The target is a STAS/SEC14 domain-containing protein from Corallincola, and the sequence used may be a single domain of it. The binding site combines a helix near the C-terminus, the tail that follows it, and neighbouring strands with a short loop. The binder is a nanobody, numbered sequentially along its chain and not by an antibody scheme.

Target sequence: MEPHGYVELSWHDQLLTVIANESFNCEGIEQGVAQSVTAIEHRACDEFVRLEVLGEQVMTTRQGIELITAHYRWCLQHGAKAIAVVSPNANMFGHLFESLSVEPRFGIFKNQQQALVWLEQHLSTPSA

Starting nanobody: EVQLVESGGGLVQAGGSLRLSCVASGITLNKRLAAWYRQPPGNERDWVATIFRRAPFYADSVKGRFTVSRDNAKNTLYLQMNSLEPEDTATYYCWDLKNEIWGQGTLVTVSS

Predicted starting complex, target first:
């Protein structure tokens, strides 16, 4: 089945930003995960934080949620100090990602500024 | 004394541009996260833009029109505001996460 749903990834120092504005099938999630693994493996920084910016229309299947959950756990084992998901539908994603609710390095936010502040607090103090 | 001092506000016609500055004294601005907020008359303070390290982020209402930047050598945070609209009228504040402080604000008035 053809992938549906695409992400934009970008690095700014220790921040990996992932932007999604459409719904995903499982093949789309798998493609996005592959892009993310590549970006993380080739990064210039040792530790990082991840910001997921999800548009209003973003949805996926239950299997898709399981795949991205596994990927978030992988990130936390491979240098991510925190992951923030930002969505106008934060309550819905709170339910969908309930298995991550016990992970103090994972957060879901409606407010992007609040997420950025929270992510900053998980990084080591920068040199001047 | 620890201060953030905003400047560059004023009266401008719709469609015009302004550049706001926020100069820190007594401290180094947080090089990881600093932000601009604004308070429209009679309303609550709203987030405008953040610079996270070197990554800029914007509220939807200003995206494409405003640019946040930082000059570490001058210990200054900037907000370039283009294509100003009457809805941009507000007192603009800078905020520094590390020290959890606000500036005194600079008034921007956009006339139609």
């Amino acid at each position: 089945m053809e992938p549906h749903g695409y992400v934009e990834l970008s690095w700014h120092d220790q921040l990996l930003t992932v932007i999604a504005n459409e719904s995903f099938n499982c093949e789309g999630i798998e493609q996005g995960v592959a892009q993310s693994v590549t970006a993380i493996e080739h990064r210039a920084c040792d530790e990082f934080v991840r910001l997921e910016v999800l548009g209003e229309q973003v949805m996926t299947t239950r299997q898709g949620i399981e795949l991205i959950t596994a990927h978030y756990r992988w990130c936390l084992q491979h240098g991510a100090k925190a992951i923030a998901v930002v969505s106008p539908n934060a309550n819905m994603f709170g339910h969908l990602f309930e298995s991550l609710s016990v992970e103090p390095r994972f957060g879901i936010f409606k407010n992007q500024q609040q997420a950025l502040v929270w992510l900053e607090q998980h990084l080591s103090t920068p040199s001047a | 004394e620890v201060q953030l001092v905003e400047s560059g506000g004023g009266l401008v016609q719709a469609g015009g541009s302004l550049r706001l500055s926020c100069v820190a004294s007594g401290i180094t601005l947080n090089k990881r996260l600093a932000a601009w907020y604004r308070q429209p008359p009679g309303n609550e303070r709203d987030w405008v833009a953040t610079i996270f390290r070197r990554a800029p982020f914007y509220a939807d209402s200003v995206k494409g029109r405003f640019t946040v930047s930082r000059d570490n050598a001058k210990n200054t945070l900037y907000l370039q505001m283009n294509s100003l609209e009457p809805e941009d009228t507000a007192t603009y504040y800078c905020w520094d996460l590390k020290n959890e402080i606000w500036g005194q604000g600079t008034l921007v008035t956009v006339s139609s």

All structures and binding changes described here are computed, not observed in an experiment.

At the outset, the binder's L33, F52, F57, W95 and L97 lie against the target helix, with the two phenylalanines also reaching the strand residue L15. The binder's Y37, W47 and T50 hydrogen-bond to target Q113. Among its arginines, R32 and R53 pair with target E120, and R54 with target D13. Substitutions always refer to the binder and are made on the best design so far.

## Mutant 1: a charged position in each CDR

The R32→H, R54→S, L97→K mutant should bind the target more avidly than the starting design, and all three substitutions are carried forward. In CDR1, H32 gives up arginine's salt bridge to target E120 and its hydrogen bonds to the tail. In CDR2, S54 trades a salt bridge with target D13 for hydrogen bonds to its side chain and backbone, and rests against target H12. In CDR3, K97 keeps leucine's contacts with target V117 and E120 and extends to Q121. A small polar residue may suit the D13 loop, though no substitution can be credited alone.

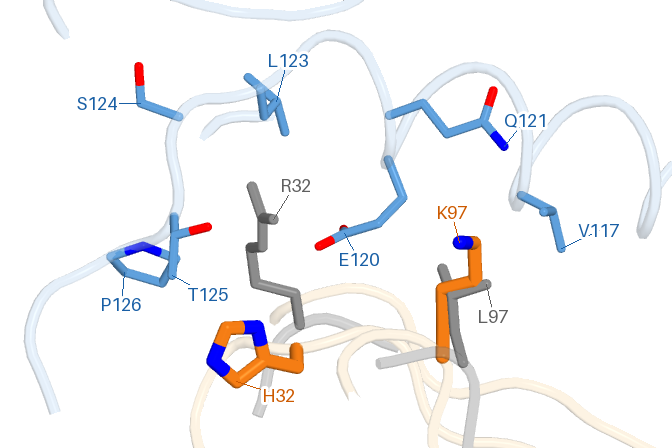
R32→H and L97→K near target V117, E120, Q121 and P126, with old side chains gray, new ones orange and target residues blue. Here and below, any dashes link polar atoms that lie close in one sampled model; the text counts only contacts that most of the models share.

## Mutant 2: the far end of CDR2

In comparison to the best design so far, the binder carrying A55→M, F57→Y and Y58→V shows a large predicted loss of affinity. M55 touches only target H12, as alanine does, and V58 drops a marginal contact with target Q112. Y57 stays on target L51, Q112 and L116 but leaves L15, and the binder's S54 loses its hydrogen bonds to target D13. An added hydroxyl may sit poorly among these leucines.

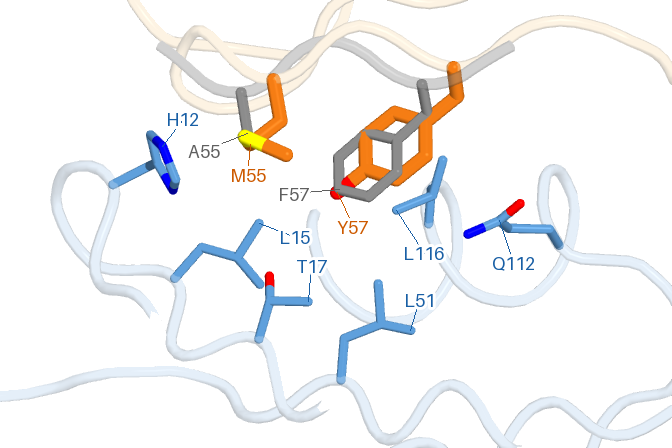
F57→Y and A55→M beside target H12, L15, L51 and L116.

## Mutant 3: moving an aromatic ring

For the K31→F, A55→Y, F57→S variant, the computed affinity declines sharply. Position 31 makes no lasting contact before or after. Y55 spreads from target H12 onto the leucines that F57 covered, while S57 contacts only target Q112. The binder's F52 leaves target L119, and S54 no longer bonds to target D13. Covering the same patch from another position apparently does not make up for these losses.

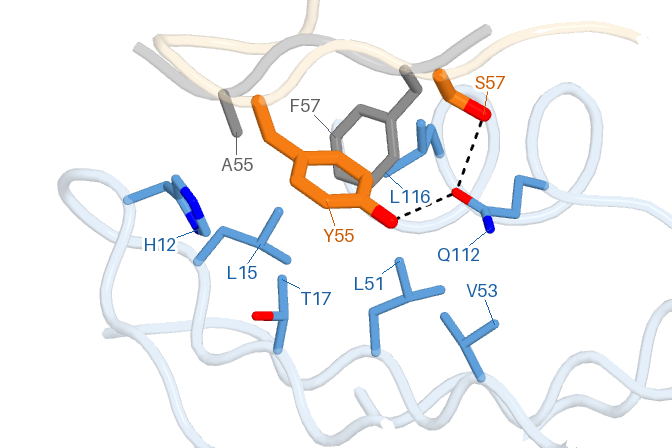
A55→Y and F57→S among target H12, L15, L51, Q112 and L116.

## Mutant 4: polar residues along the helix

H32→S, L33→K and K97→T together are predicted to bind far worse, and no reliable bound structure emerges. In the best design so far, L33 lies on target L116, V117 and E120, with K97 alongside. Placing a charge on that largely nonpolar surface while shortening its neighbour is a plausible cause.

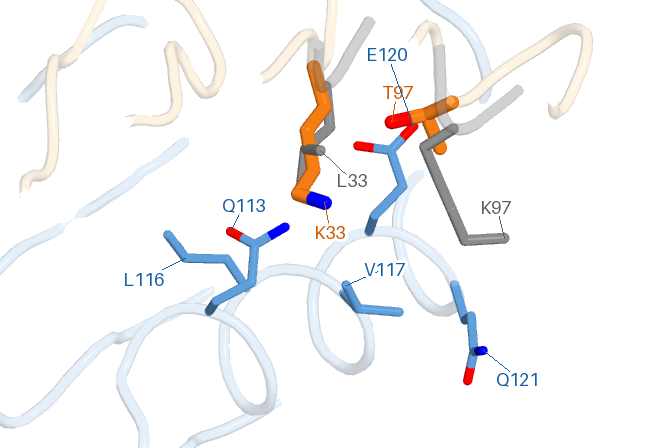
L33→K and K97→T by target L116, V117, E120 and Q121.

## Mutant 5: both CDR2 phenylalanines

With F52→Y, S54→H and F57→M included, the binder is expected to fall far short of the best design so far. Its placement is uncertain, so only the old contacts offer clues. F52 nestles among target L15, V49, L116, L119 and L123, where a hydroxyl may be costly to bury, and methionine lacks the flat face that F57 presents to the leucines.

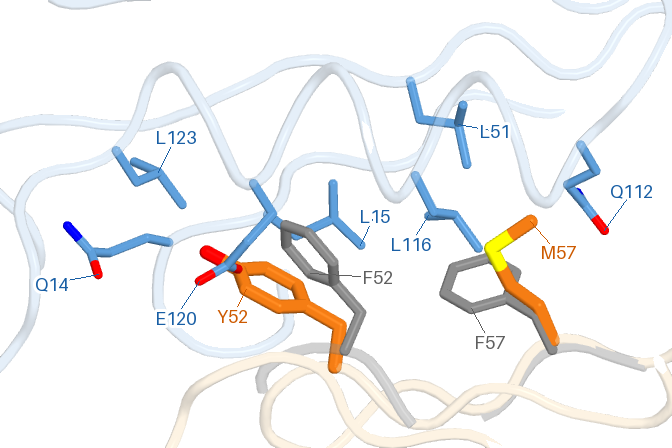
F52→Y and F57→M laid onto the earlier design's pose, near target L15, L51, L116 and L123.

## Mutant 6: positions 30, 52 and 53

The N30→L, F52→H, R53→Y mutant should bind much less avidly than the best design so far. L30, like the asparagine, stays clear of the target. H52 hydrogen-bonds to target E120 but abandons phenylalanine's hydrophobic contacts. Y53 lies along target H12 to L15 and touches L123, giving up arginine's salt bridge to E120, while the binder's S54 switches its bonding from target D13 to H12. These new contacts seem poor payment for the lost nonpolar packing.

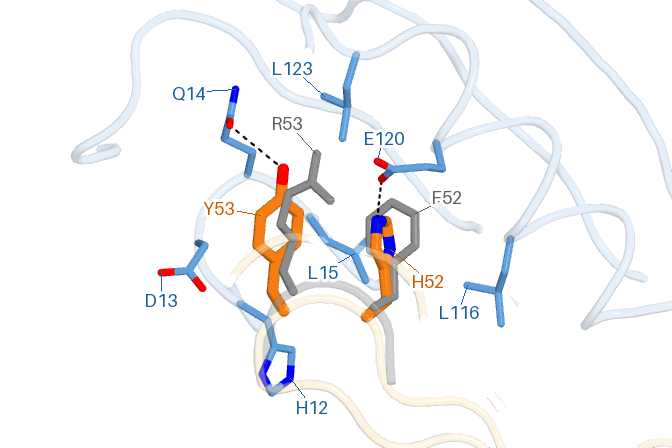
F52→H and R53→Y near target D13, Q14, L15, E120 and L123.

## Mutant 7: rings in each CDR

Against the best design so far, the binder carrying N30→Y, T50→H and K97→Y shows a steep drop in predicted affinity, with no dependable pose. N30 has no steady partner to lose, but T50 bonds to target Q113 and touches L116, and K97 lies along the helix. Rings may crowd those two positions.

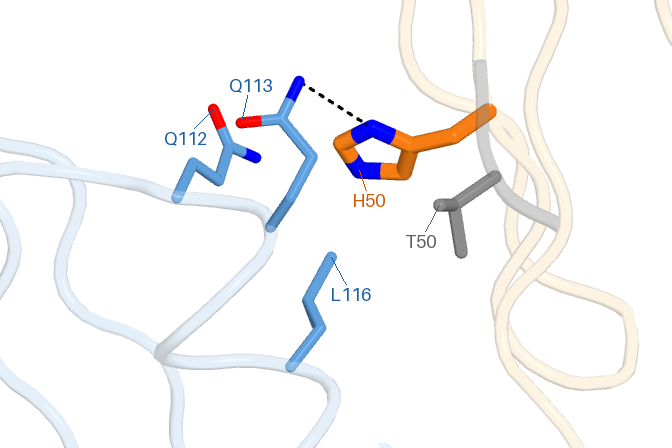
T50→H beside target Q112, Q113 and L116.

## Mutant 8: positions 32, 54 and 57

For the H32→L, S54→N, F57→T variant, modelled affinity falls steeply and the complex is unresolved. H32 only grazes target E120, so the likelier costs lie in CDR2. Threonine is probably too short to span target L15, L51 and L116, and asparagine may not reproduce serine's bonds to target D13.

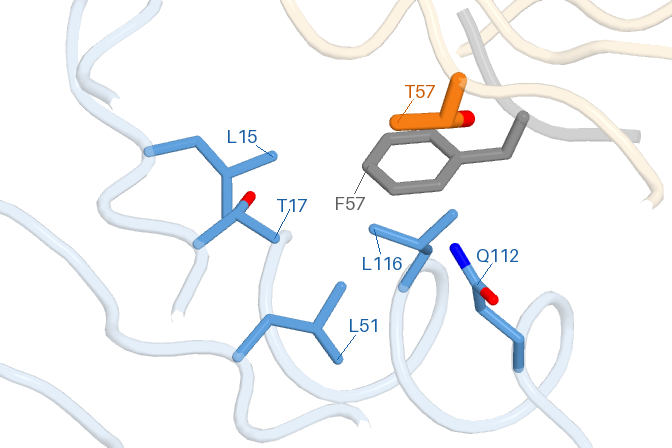
F57→T facing target L15, L51 and L116.

## Mutant 9: tyrosine, lysine and leucine in CDR2

The prediction for F52→Y, S54→K and F57→L is much weaker binding. Lysine could in principle pair with target D13, and leucine keeps position 57 nonpolar, yet no convincing pose results. As in mutant 5, disturbing both rings on the target's leucine patch may be responsible.

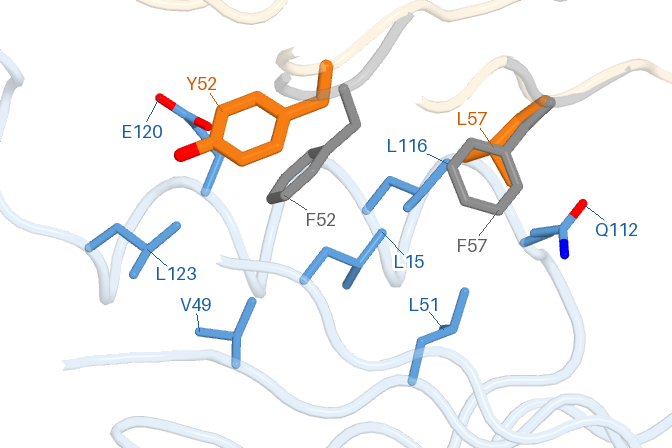
F52→Y and F57→L superposed on the earlier design's pose, by target L15, V49, L51 and L116.

## Mutant 10: positions 32, 50 and 52

Carrying H32→M, T50→V and F52→H, the binder is predicted to trail the best design so far by a wide margin, and it cannot be placed with confidence. H32 has little contact to lose. Valine matches threonine's shape but lacks a hydroxyl for target Q113, and histidine brings polarity to the hydrophobic seat of F52.

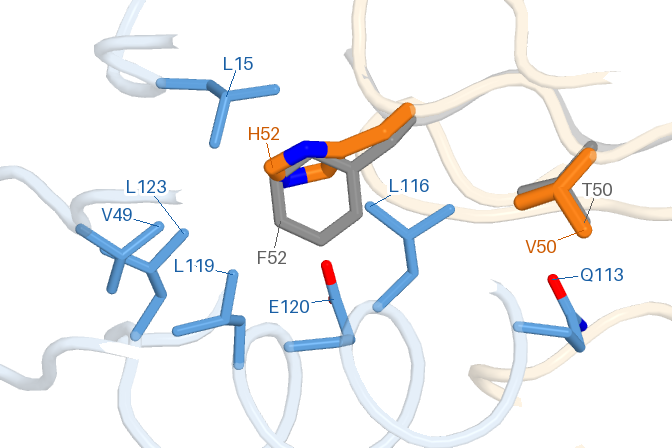
F52→H and T50→V laid onto the earlier design's pose, near target L15, Q113, L116 and L119.

## Mutant 11: across CDR2

The T50→H, S54→T, F57→V mutant should bind far less avidly than the best design so far. Its structure on the target is uncertain. The replaced residues touch target Q113, D13 and the leucine patch respectively, so added bulk at 50 and 54 and a gap at 57 could each contribute.

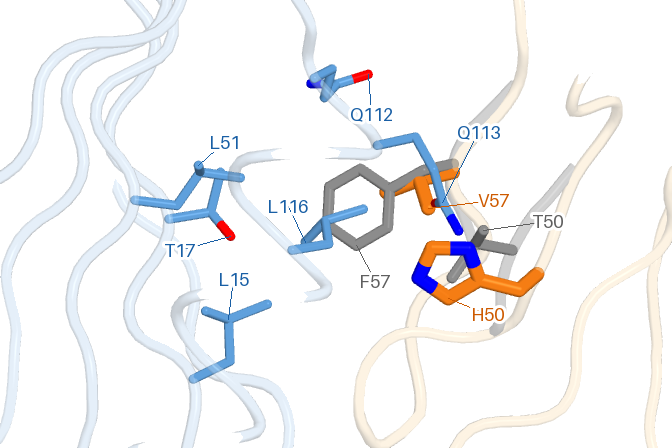
F57→V and T50→H overlaid on the earlier design's pose, beside target L15, L51, Q113 and L116.

## Mutant 12: positions 31, 34 and 98

In comparison to the best design so far, the binder carrying K31→G, A34→L and K98→R shows a predicted gain in affinity, and all three substitutions are kept. None of the old residues holds steadily to the target. G31 now brushes target P126, and L34 still makes no lasting contact. R98 forms a salt bridge with target E120, hydrogen-bonds to the backbone of E120 and L123, and both bonds to and rests on T125. The binder's R53 gives up its own bridge to E120.

Arginine's broad guanidinium group can serve several acceptors where the helix ends, which makes it the likeliest contributor, although it is not tested alone. In this design the binder's H32 and N30 also engage the tail, K97 pairs with target E120, and S54 retains only its contact with target H12.

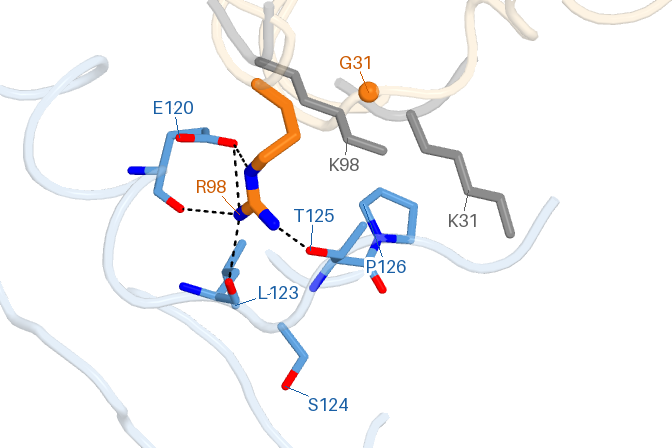
K98→R and K31→G near target E120, L123, T125 and P126.

## Mutant 13: positions 33, 54 and 98

For the L33→Y, S54→I, R98→K variant, predicted affinity declines greatly, leaving no trustworthy pose. Returning to lysine probably forfeits the network around target E120 and T125. Tyrosine may also overfill leucine's place on the helix, and isoleucine adds bulk next to target H12.

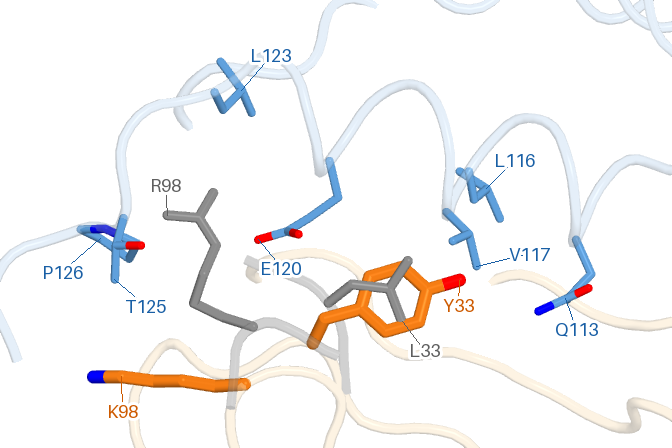
L33→Y and R98→K by target L116, V117, E120 and T125.

## Mutant 14: revisiting 32, 54 and 97

H32→N, S54→R and K97→L are computed to bind far worse. R54 restores the original salt bridge to target D13, though the binder's R53 loses contact with that residue. N32 only skims target E120, whereas histidine also reaches L123, S124 and P126. L97 keeps target V117 but loses lysine's salt bridge to E120. The recovered charge pair apparently cannot offset a looser hold on the helix end.

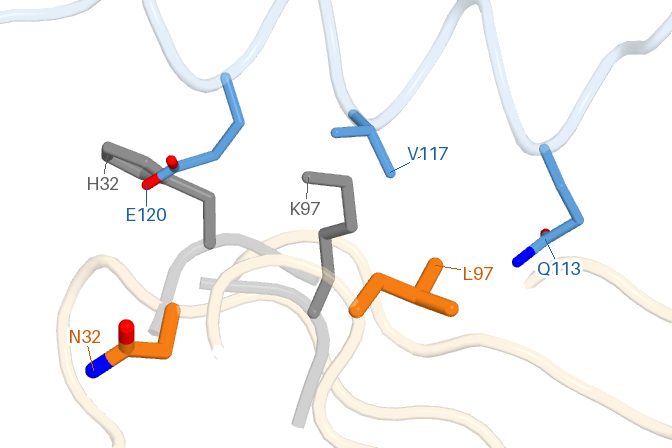
H32→N and K97→L near target V117 and E120, with the old binder laid onto the new pose.

## Mutant 15: positions 32, 52 and 54

With H32→R, F52→H and S54→Y present, the binder is expected to lag far behind the best design so far, and no clear binding mode appears. The mutant replaces the histidine that fits against the target's tail and puts a large ring by target H12. Losing the nonpolar packing of F52 is a likely cost, as in mutants 6 and 10.

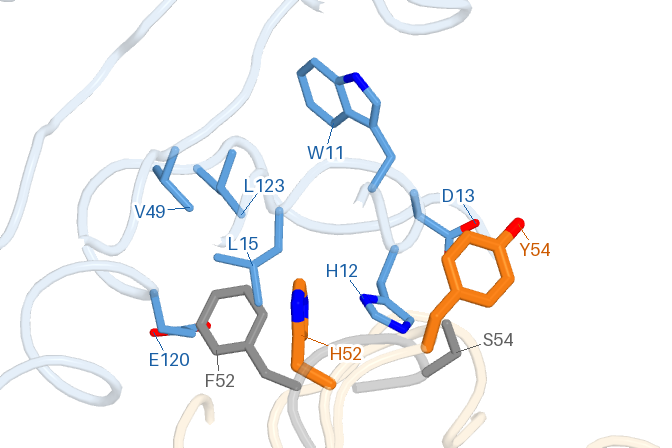
F52→H and S54→Y placed on the earlier design's pose, near target H12, D13, L15 and L123.

## Mutant 16: positions 30, 50 and 54

The N30→F, T50→L, S54→G mutant should bind less avidly than the best design so far. F30 exchanges a hydrogen bond to the backbone of target S127 for packing along P126 to A128. G54 hardly reaches target H12, and the binder's F52 slips off target L119. L50 touches target Q113 and L116, but both position 50 and the binder's W47 lose their hydrogen bonds to Q113, suggesting that this glutamine prefers polar partners.

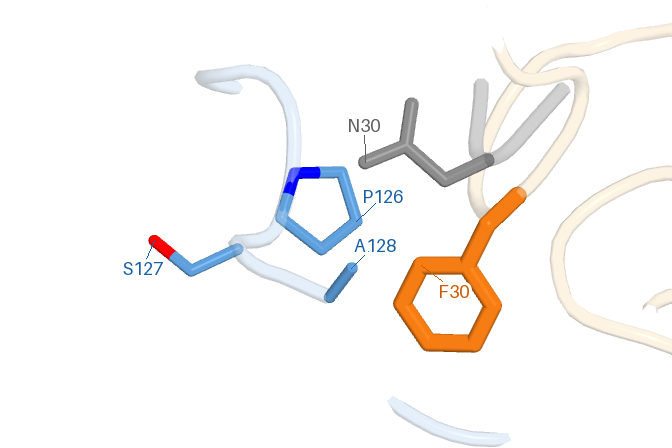
N30→F beside target P126, S127 and A128.

## Mutant 17: methionine and two aromatics

Relative to the best design so far, the binder carrying L33→M, S54→F and R98→Y shows a large modelled loss of affinity. M33 preserves leucine's contacts, and F54 makes only glancing contact with target H12. Y98 rests on target T125 but loses arginine's salt bridge and hydrogen bonds. The binder's R53 pairs with target E120 again, seemingly without replacing that network.

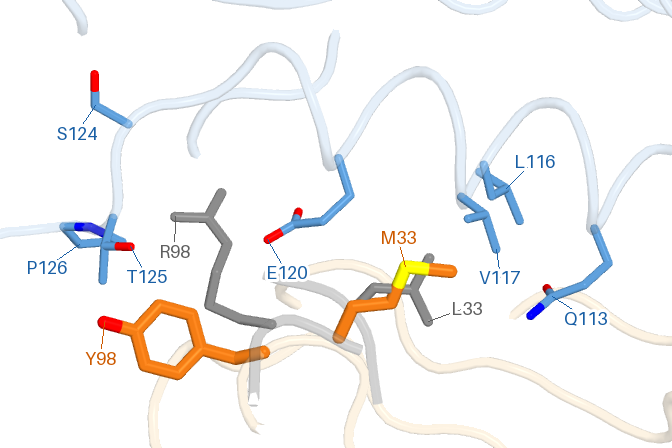
L33→M and R98→Y near target L116, V117, E120 and T125.

## Mutant 18: positions 30, 55 and 97

For the N30→S, A55→G, K97→R variant, computed affinity declines sharply, with no credible pose. The old residues contact target S127, H12 and the V117/E120 pair respectively. Glycine may loosen CDR2, but these contacts do not explain so large a loss from such modest changes.

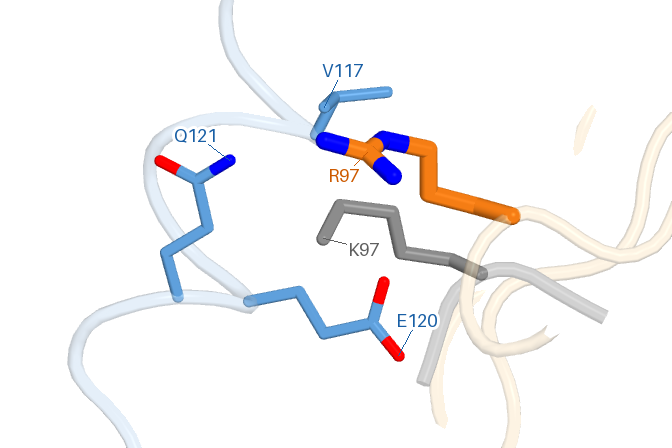
K97→R beside target V117, E120 and Q121.

## What the predictions favor

The best design overall is mutant 12, which carries K31→G, R32→H, A34→L, R54→S, L97→K and K98→R. It is predicted to bind far better than the starting nanobody, and its interface is modelled with confidence.

Final nanobody: EVQLVESGGGLVQAGGSLRLSCVASGITLNGHLLAWYRQPPGNERDWVATIFRSAPFYADSVKGRFTVSRDNAKNTLYLQMNSLEPEDTATYYCWDKRNEIWGQGTLVTVSS

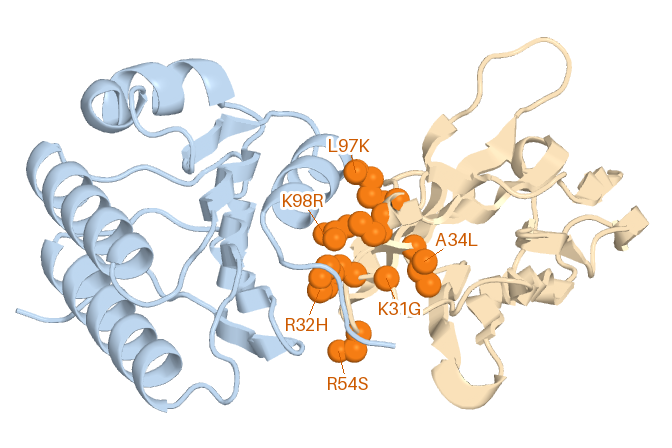
The whole final complex, with the target pale blue, the binder pale orange and side chains that differ from the start as orange spheres.

Every mutant changes three positions, so single-residue preferences remain inferences. The predictions favor a hydrophobic centre: binder F52 and F57 on the patch around target L15 and L116, with L33 and W95 on target V117. Around it, they favor hydrogen bonds from binder Y37, W47 and T50 to target Q113, and positive charge from K97 and R98 at target E120. Arginine at 98 also grips the backbone where the helix ends, while binder H32 and N30 hold the tail. At the target's H12–D13 loop, the favored arrangement is binder R53 pairing with the aspartate, and small S54 and A55 against the histidine.

The predictions argue against replacing either phenylalanine, even with tyrosine, against removing the hydroxyl at 50 or the arginine at 98, and against adding bulk at 54. Extra contacts at the rim do not appear to compensate for disturbing the hydrophobic centre or the polar networks beside it.